The surface covered by this nanobody is mostly helical, mixing hydrophobic side chains with polar and charged ones and a few glycines. It belongs to a DUF3227 domain-containing protein from a Candidatus Bathyarchaeota archaeon.

Target sequence: MREIEVLKIMSQNILETLEMYASRDRQLFVKVVRRGLNETLGSAAAETLIYYLGGNEALHDPSIIVDKFRAVLGIGADTIFKHIIREMEKLKIIHFDE

Starting nanobody: EVQLVESGGGLVQPGGSLRLSCAASGFSFSKFNVSWVRQAPGKGLEWIGTILESGLTIYNPSLKSLVTISRDNSKNTLYLQMNSLRAEDTATYYCAAFRFRPGEGFYFIMSYWGQGTTVTVSS

Modelled complex:
């Protein structure tokens, strides 16, 4: 029962959105993810989570971020992802690939 | 047998405070990350926060000022302190425990969930 609810939450299109931002500017993507974590969690918590996930190198790959955040935070990971996406939108104009 | 049992719910007036407990048994509680999650009537699941096995606590940013999560590994118990309760905090509150897979951890090993405890905030 609850397992079905977790699967529905995890079916969101978050990874595709993060991959789009990372492919446009990987260095900026990493900075915005780190900043978003610092702003939502505070610097101590954010740095500890980043260390737990594999350090700065883990932040370069959206698939690693999504998988590891979900493994550690469960459904709470999606709340953090939505915040990071909002920060990307505030700090960078989205460019559509055509 | 794995069990998570929430307690401490009930009727509380707006502005009040409440502490919920989650008693764990049947697994190595200290090795798990543990979360509080709630579900208001007719709504989806809302993550409240997670306390890692290290003791580091990560909160839903929209609830961060209203709640405090702690754990006591010697008692296999997770706690949720809620203050300044509002009608919109009426929900069933669940605890959930999960752990990072040993080795290459891109995998939900287990989600153990309690049955929930109901909090009603009403005058």
């Amino acid at each position: 029962m609850r397992e079905i609810e977790v699967l529905k939450i995890m079916s969101q299109n978050i990874l595709e959105t993060l991959e789009m931002y990372a492919s446009r500017d990987r260095q900026l993507f990493v900075k915005v993810v780190r900043r978003g974590l610092n702003e939502t969690l505070g610097s101590a918590a954010a740095e500890t989570l980043i260390y737990y996930l594999g350090g700065n190198e883990a932040l370069h790959d959206p698939s690693i971020i999504v998988d590891k955040f979900r493994a550690v935070l469960g459904i709470g990971a999606d709340t953090i992802f939505k915040h990071i996406i909002r920060e990307m939108e505030k700090l960078k104009i989205i460019h559509f690939d055509e | 047998e794995v069990q998570l049992v929430e307690s401490g719910g009930g009727l509380v007036q707006p502005g009040g405070s409440l502490r919920l407990s989650c008693a764990a048994s049947g697994f190595s509680f200290s090795k798990f990350n543990v979360s509080w999650v709630r579900q208001a009537p007719g709504k989806g699941l809302e993550w409240i926060g997670t306390i890692l096995e290290s003791g580091l606590t990560i909160y839903n940013p929209s609830l961060k000022s209203l709640v405090t999560i702690s754990r006591d590994n010697s008692k296999n118990t997770l706690y949720l302190q809620m203050n300044s309760l509002r009608a919109e905090d009426t929900a069933t509150y669940y605890c959930a425990a999960f752990r990072f897979r040993p080795g290459e951890g891109f995998y939900f090993i287990m989600s153990y969930w309690g049955q929930g405890t109901t909090v009603t905030v009403s005058s």

All structures and binding effects described here are computed predictions, not experimental observations. Numbering is sequential along each chain and follows no antibody scheme. Every mutation is in the binder, and each trial is built on and compared with the best design so far, called the reference.

## Trial 1

S35→I/F108→A changes CDR1 and CDR3 of the starting design, which has no reliable pose from which to read contacts. The pair is predicted to impair binding and is dropped. The variant cannot be placed reliably either, so contacts offer no explanation.

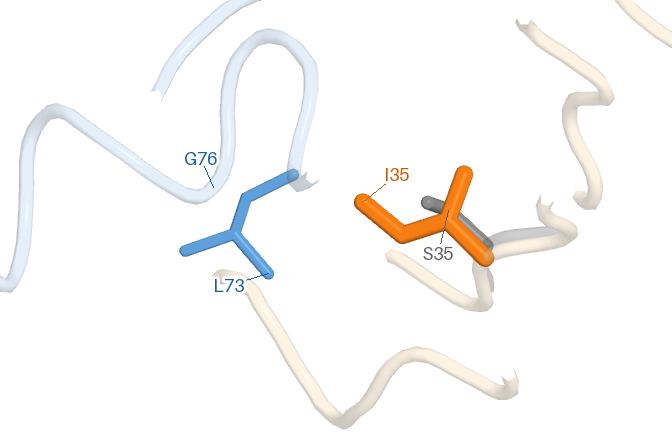
S35→I with target L73 and G76, showing the old side chain in gray, the new in orange and target residues in blue. Only one of the repeated predictions is pictured each time, with dashes for its possible hydrogen bonds; the description keeps to bonds found in a majority of the models.

## Trial 2

L56→I/T57→P alters neighboring CDR2 residues, again without known contacts. Binding is predicted to improve, and this variant becomes the reference. A pose emerges with I56 against target T48. P57 makes no lasting contact and may stiffen the loop, but neither mutation can be credited alone.

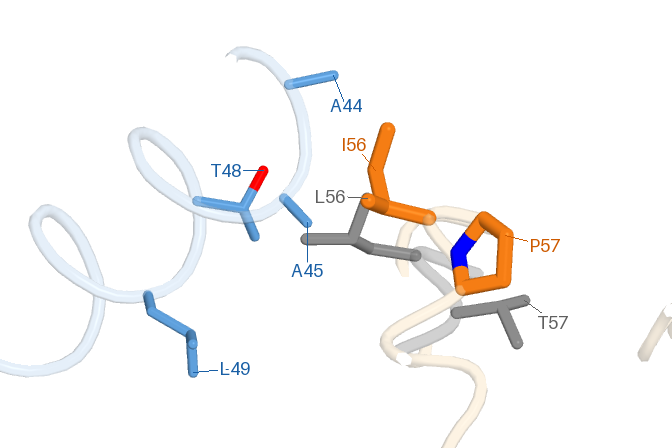
L56→I/T57→P with target A44, A45, T48 and L49.

## Trial 3

In CDR3, F100→W/Y107→N replaces a phenylalanine resting on target A71 and a tyrosine with no steady partner. Predicted binding is essentially unchanged, so the reference stays. W100 still meets A71, N107 grazes target K8 and D67, and binder W113 gains a hydrogen bond to target E3, all without net benefit.

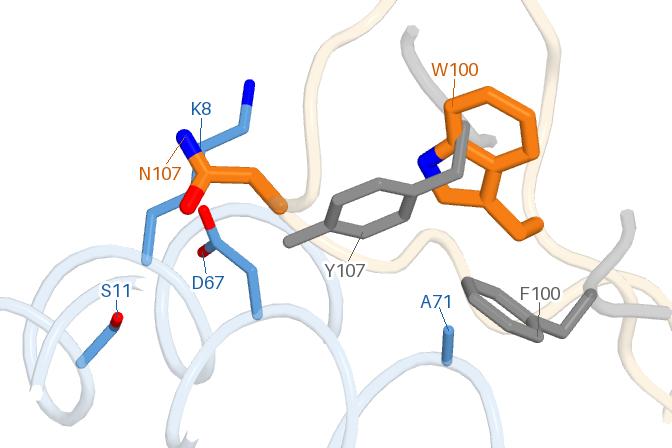
F100→W/Y107→N with target K8, S11, D67 and A71, the old binder overlaid on the new pose.

## Trial 4

E53→D shortens a CDR2 side chain that hydrogen-bonds to target Y52. The mutation is predicted to leave binding about the same and is not kept. D53 preserves the bond, suggesting that either acid can reach, while binder Y107 adds one to target K68.

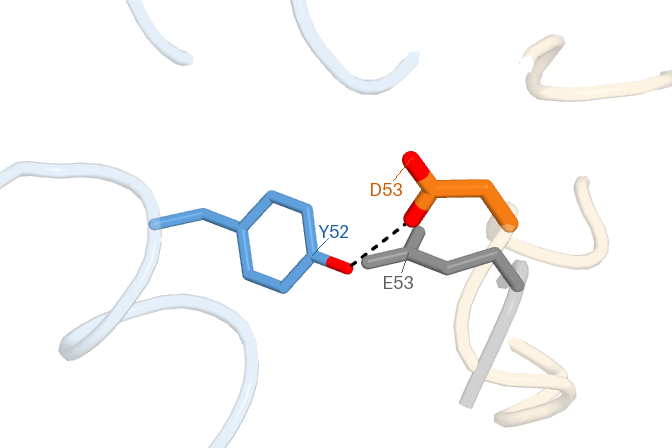
E53→D beside target Y52.

## Trial 5

Y59→D puts an acid in place of a CDR2 ring that only brushes target L41. It is predicted to impair binding and is discarded. No dependable pose remains. So light a contact hardly explains this, though the tyrosine might support the binder's own structure.

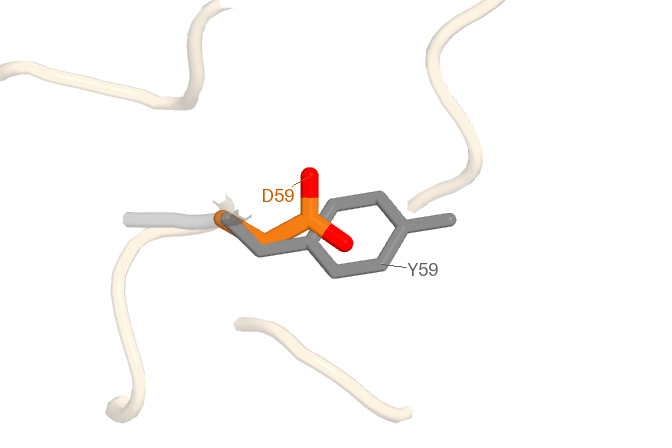
Y59→D, with no target residue near enough to draw.

## Trial 6

E53→D/S54→I changes two CDR2 residues at target Y52, which the glutamate hydrogen-bonds to and the serine just reaches. Together they are predicted to improve binding, and both are carried forward. D53 keeps the bond, both new side chains press against Y52, and binder I109 gains contact with target R70. Since E53→D alone is neutral, the gain probably comes from isoleucine covering the aromatic ring, perhaps helped by D53.

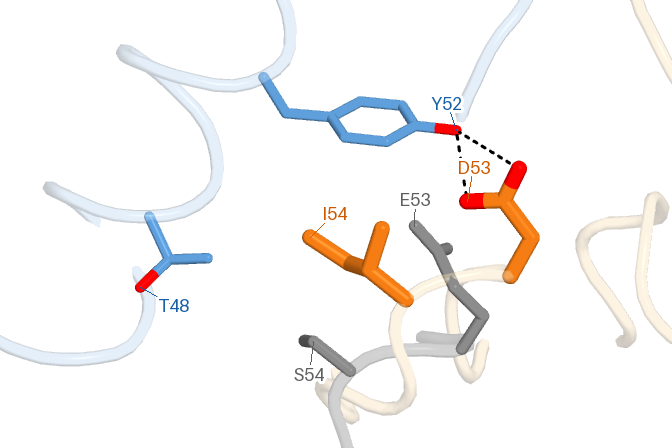
E53→D/S54→I with target T48 and Y52.

## Trial 7

N33→Q/I58→R lengthens a CDR1 residue hydrogen-bonded to the backbone of target V72 and replaces a CDR2 residue nestled among target L41, A45 and L73. This is predicted to impair binding severely, and the reference stands. The pose becomes uncertain. A long, charged arginine likely suits that hydrophobic patch poorly, although Q33 may contribute.

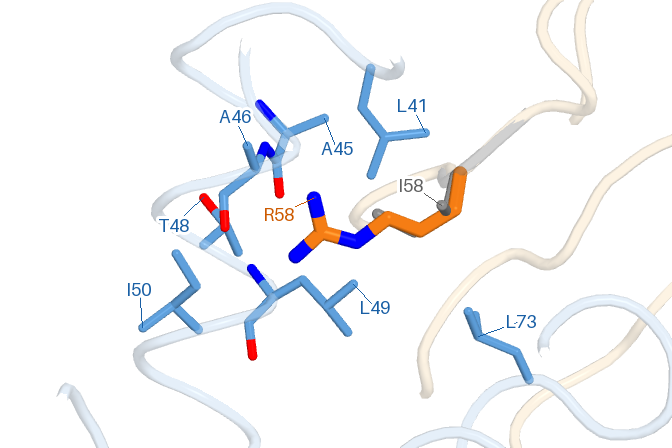
I58→R overlaid on the earlier design's pose, with target residues including L41, A45, L49 and L73.

## Trial 8

Y59→W/F106→N enlarges the CDR2 ring grazing target L41 and removes a CDR3 ring with no stable target contact. The combination is predicted to impair binding and is set aside. Neither new residue engages the target steadily, the binder shifts, and its Y107 leaves target D67, suggesting an indirect effect.

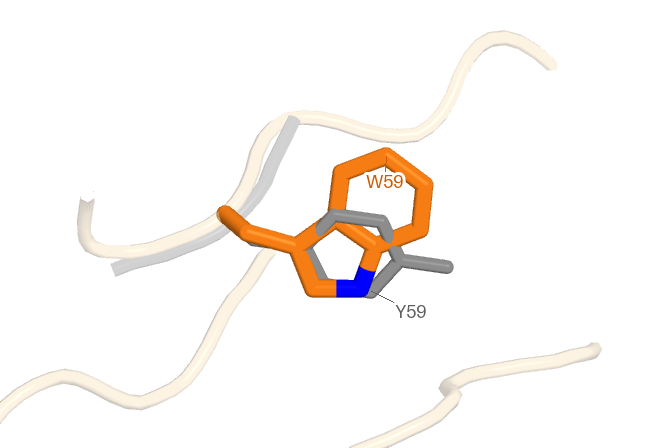
Y59→W, with no target residue within drawing range.

## Trial 9

T50→V/F98→W alters a CDR2 threonine touching target L73 and a CDR3 phenylalanine lying along target A71 through G74. These mutations are predicted to impair binding, so neither is kept. V50 retains its contact, while W98 hydrogen-bonds to the A71 backbone and covers the rest of that stretch. Binder I58 and W113 also gain contacts with target L49 and E3, respectively, leaving the decline unexplained.

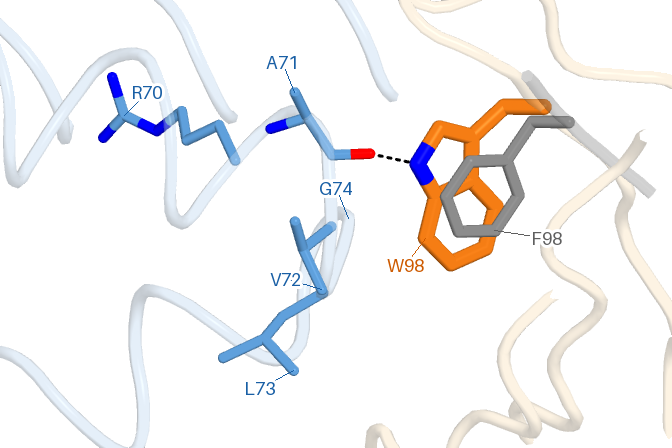
F98→W along target R70 through G74.

## Trial 10

L52→N/I54→T makes two CDR2 side chains polar, both of which lie against target Y52. A large impairment of binding is predicted, and the pair is rejected. The binder has no convincing placement, plausibly because the target ring needs a hydrophobic cover.

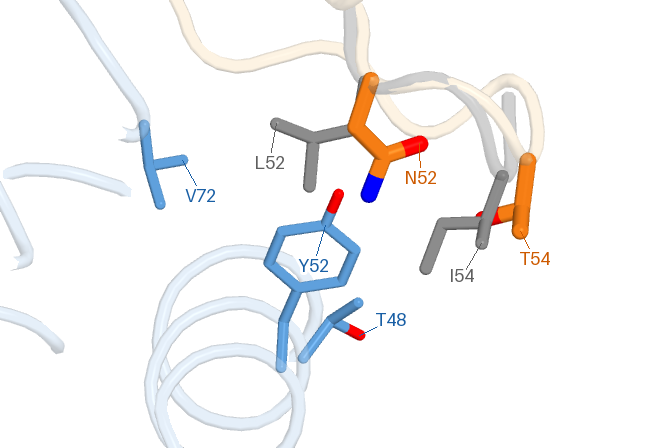
L52→N/I54→T overlaid on the earlier design's pose, with target T48, Y52 and V72.

## Trial 11

L52→W/F98→S enlarges the CDR2 leucine on target Y52 and shrinks the CDR3 residue spanning target A71 through G74. The mutations are predicted to impair binding sharply and are dropped. With no trustworthy pose, crowding by tryptophan and lost packing at serine both remain possible causes.

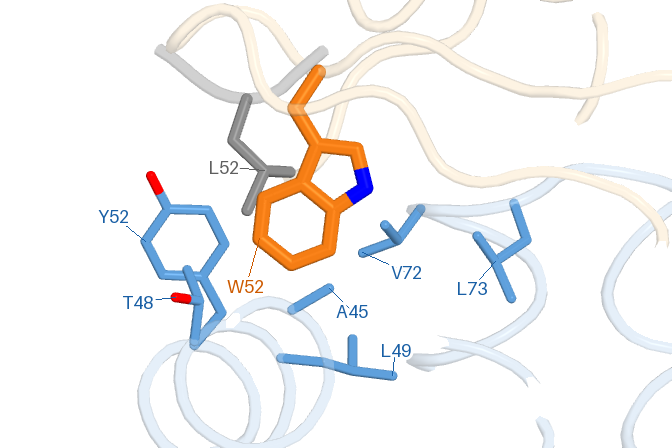
L52→W with target residues including T48, L49, Y52 and V72.

## Trial 12

F98→R exchanges that same CDR3 ring on target A71 through G74 for a flexible, positive side chain. It is predicted to improve binding and joins the reference. R98 rests on target G74 and hydrogen-bonds to the backbones of target R70 and A71. Arginine may suit the carbonyls exposed near a helix end. The gain comes despite binder N33 losing its bond to target V72, and binder I58 and Y107 leaving target L73 and D67.

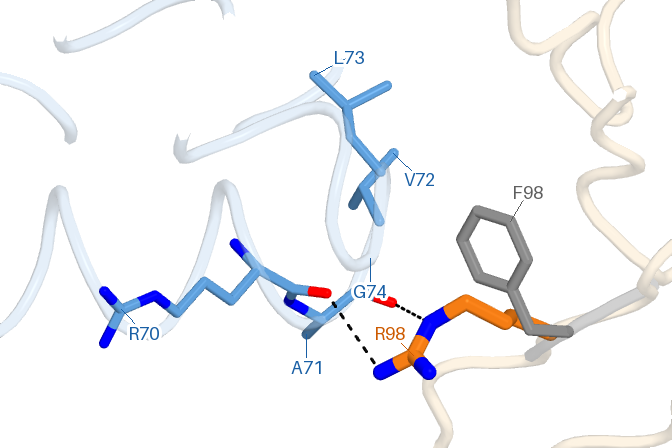
F98→R along target R70 through G74.

## Trial 13

I56→S/F100→W trims the CDR2 contact with target T48 and enlarges the CDR3 ring on target A71. Predicted binding holds about level, and the reference is retained. S56 only skims T48, whereas W100 spreads over target K68, A71 and V72. The effects may cancel, or both may be small.

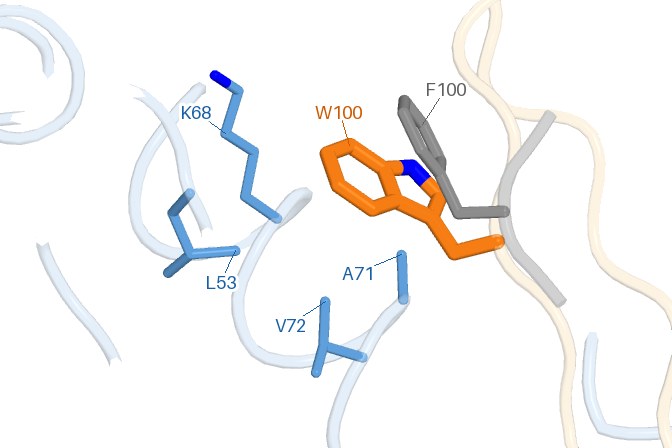
F100→W with target L53, K68, A71 and V72.

## Trial 14

Within CDR2, T50→D/I58→T changes the threonine on target L73 and the isoleucine on target L41 and A45. The pair is predicted to impair binding greatly and is not adopted. No reliable pose survives, probably because burying a charge and a hydroxyl against hydrophobic residues is costly.

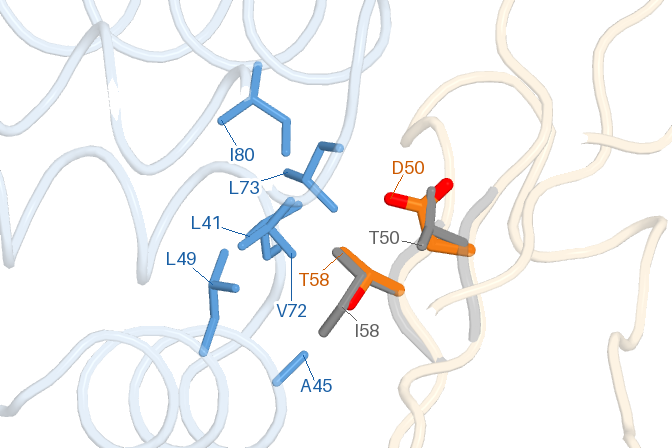
T50→D/I58→T with target residues including L41, A45, L49 and L73.

## Trial 15

F108→Y/M110→K makes two CDR3 residues more polar, neither having a persistent target contact. An improvement in binding is predicted, and both enter the reference. The new residues also lack steady contacts, but binder F100 now reaches target Y52 and L53, while binder R98 loses its hydrogen bonds to the target backbone. The pair may act by rearranging the loop.

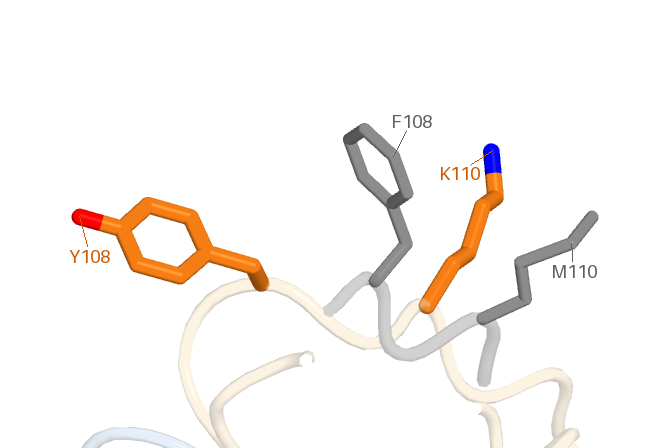
F108→Y/M110→K, the old binder overlaid on the new pose, with no target residue close enough to draw.

## Trial 16

S35→M/F100→D replaces a CDR1 serine brushing target L73 and the CDR3 ring set among target Y52, L53, A71 and V72. This is predicted to impair binding, so the reference stays. M35 still only brushes L73, and D100 keeps just A71. Binder R98 regains its backbone bonds but loses a salt bridge to target E3, which binder W113 also leaves. Lost aromatic packing is a likely cause, though it is not tested alone.

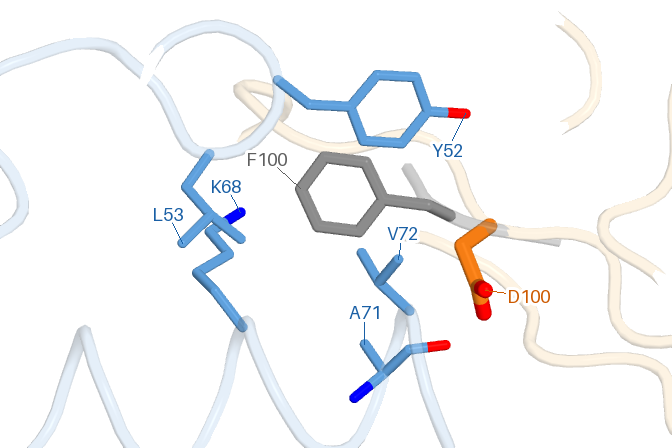
F100→D with target Y52, L53, K68, A71 and V72.

## The final design and what the target favors

The best design comes from trial 15 and carries E53→D/S54→I/L56→I/T57→P/F98→R/F108→Y/M110→K. It is predicted to bind far better than the start, with a confidently modelled interface.

Final sequence: EVQLVESGGGLVQPGGSLRLSCAASGFSFSKFNVSWVRQAPGKGLEWIGTILDIGIPIYNPSLKSLVTISRDNSKNTLYLQMNSLRAEDTATYYCAARRFRPGEGFYYIKSYWGQGTTVTVSS

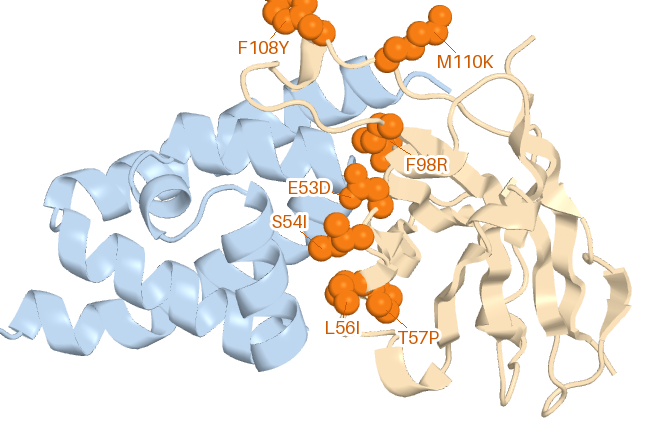
The whole final complex, with the target pale blue, the binder pale orange and side chains that differ from the start as orange spheres.

The predictions favor surrounding target Y52 with hydrophobic binder residues (L52, I54 and aromatic F100) and hydrogen-bond partners (N33 and D53). They also favor compact, uncharged CDR2 side chains: T50 on target L73, I58 on target L41 and A45, and, less strictly, I56 on target T48. At binder position 98 they prefer arginine, which ends up paired with target E3.

The modelled interface also includes binder F106 on target L7, D67 and R70, and binder I109 on target A71. In the framework, L45 and W47 cover the area around target I75, P61 meets target T40 and H83, and W113 meets target E3, though no trial varies these four.

The predictions argue against added charge or polarity at binder positions 50, 52, 54, 58 and 100, against tryptophan at 52 or 98, and against replacing Y59. Most of these cautions come from paired mutations, so they are firmer for each patch than for any single residue.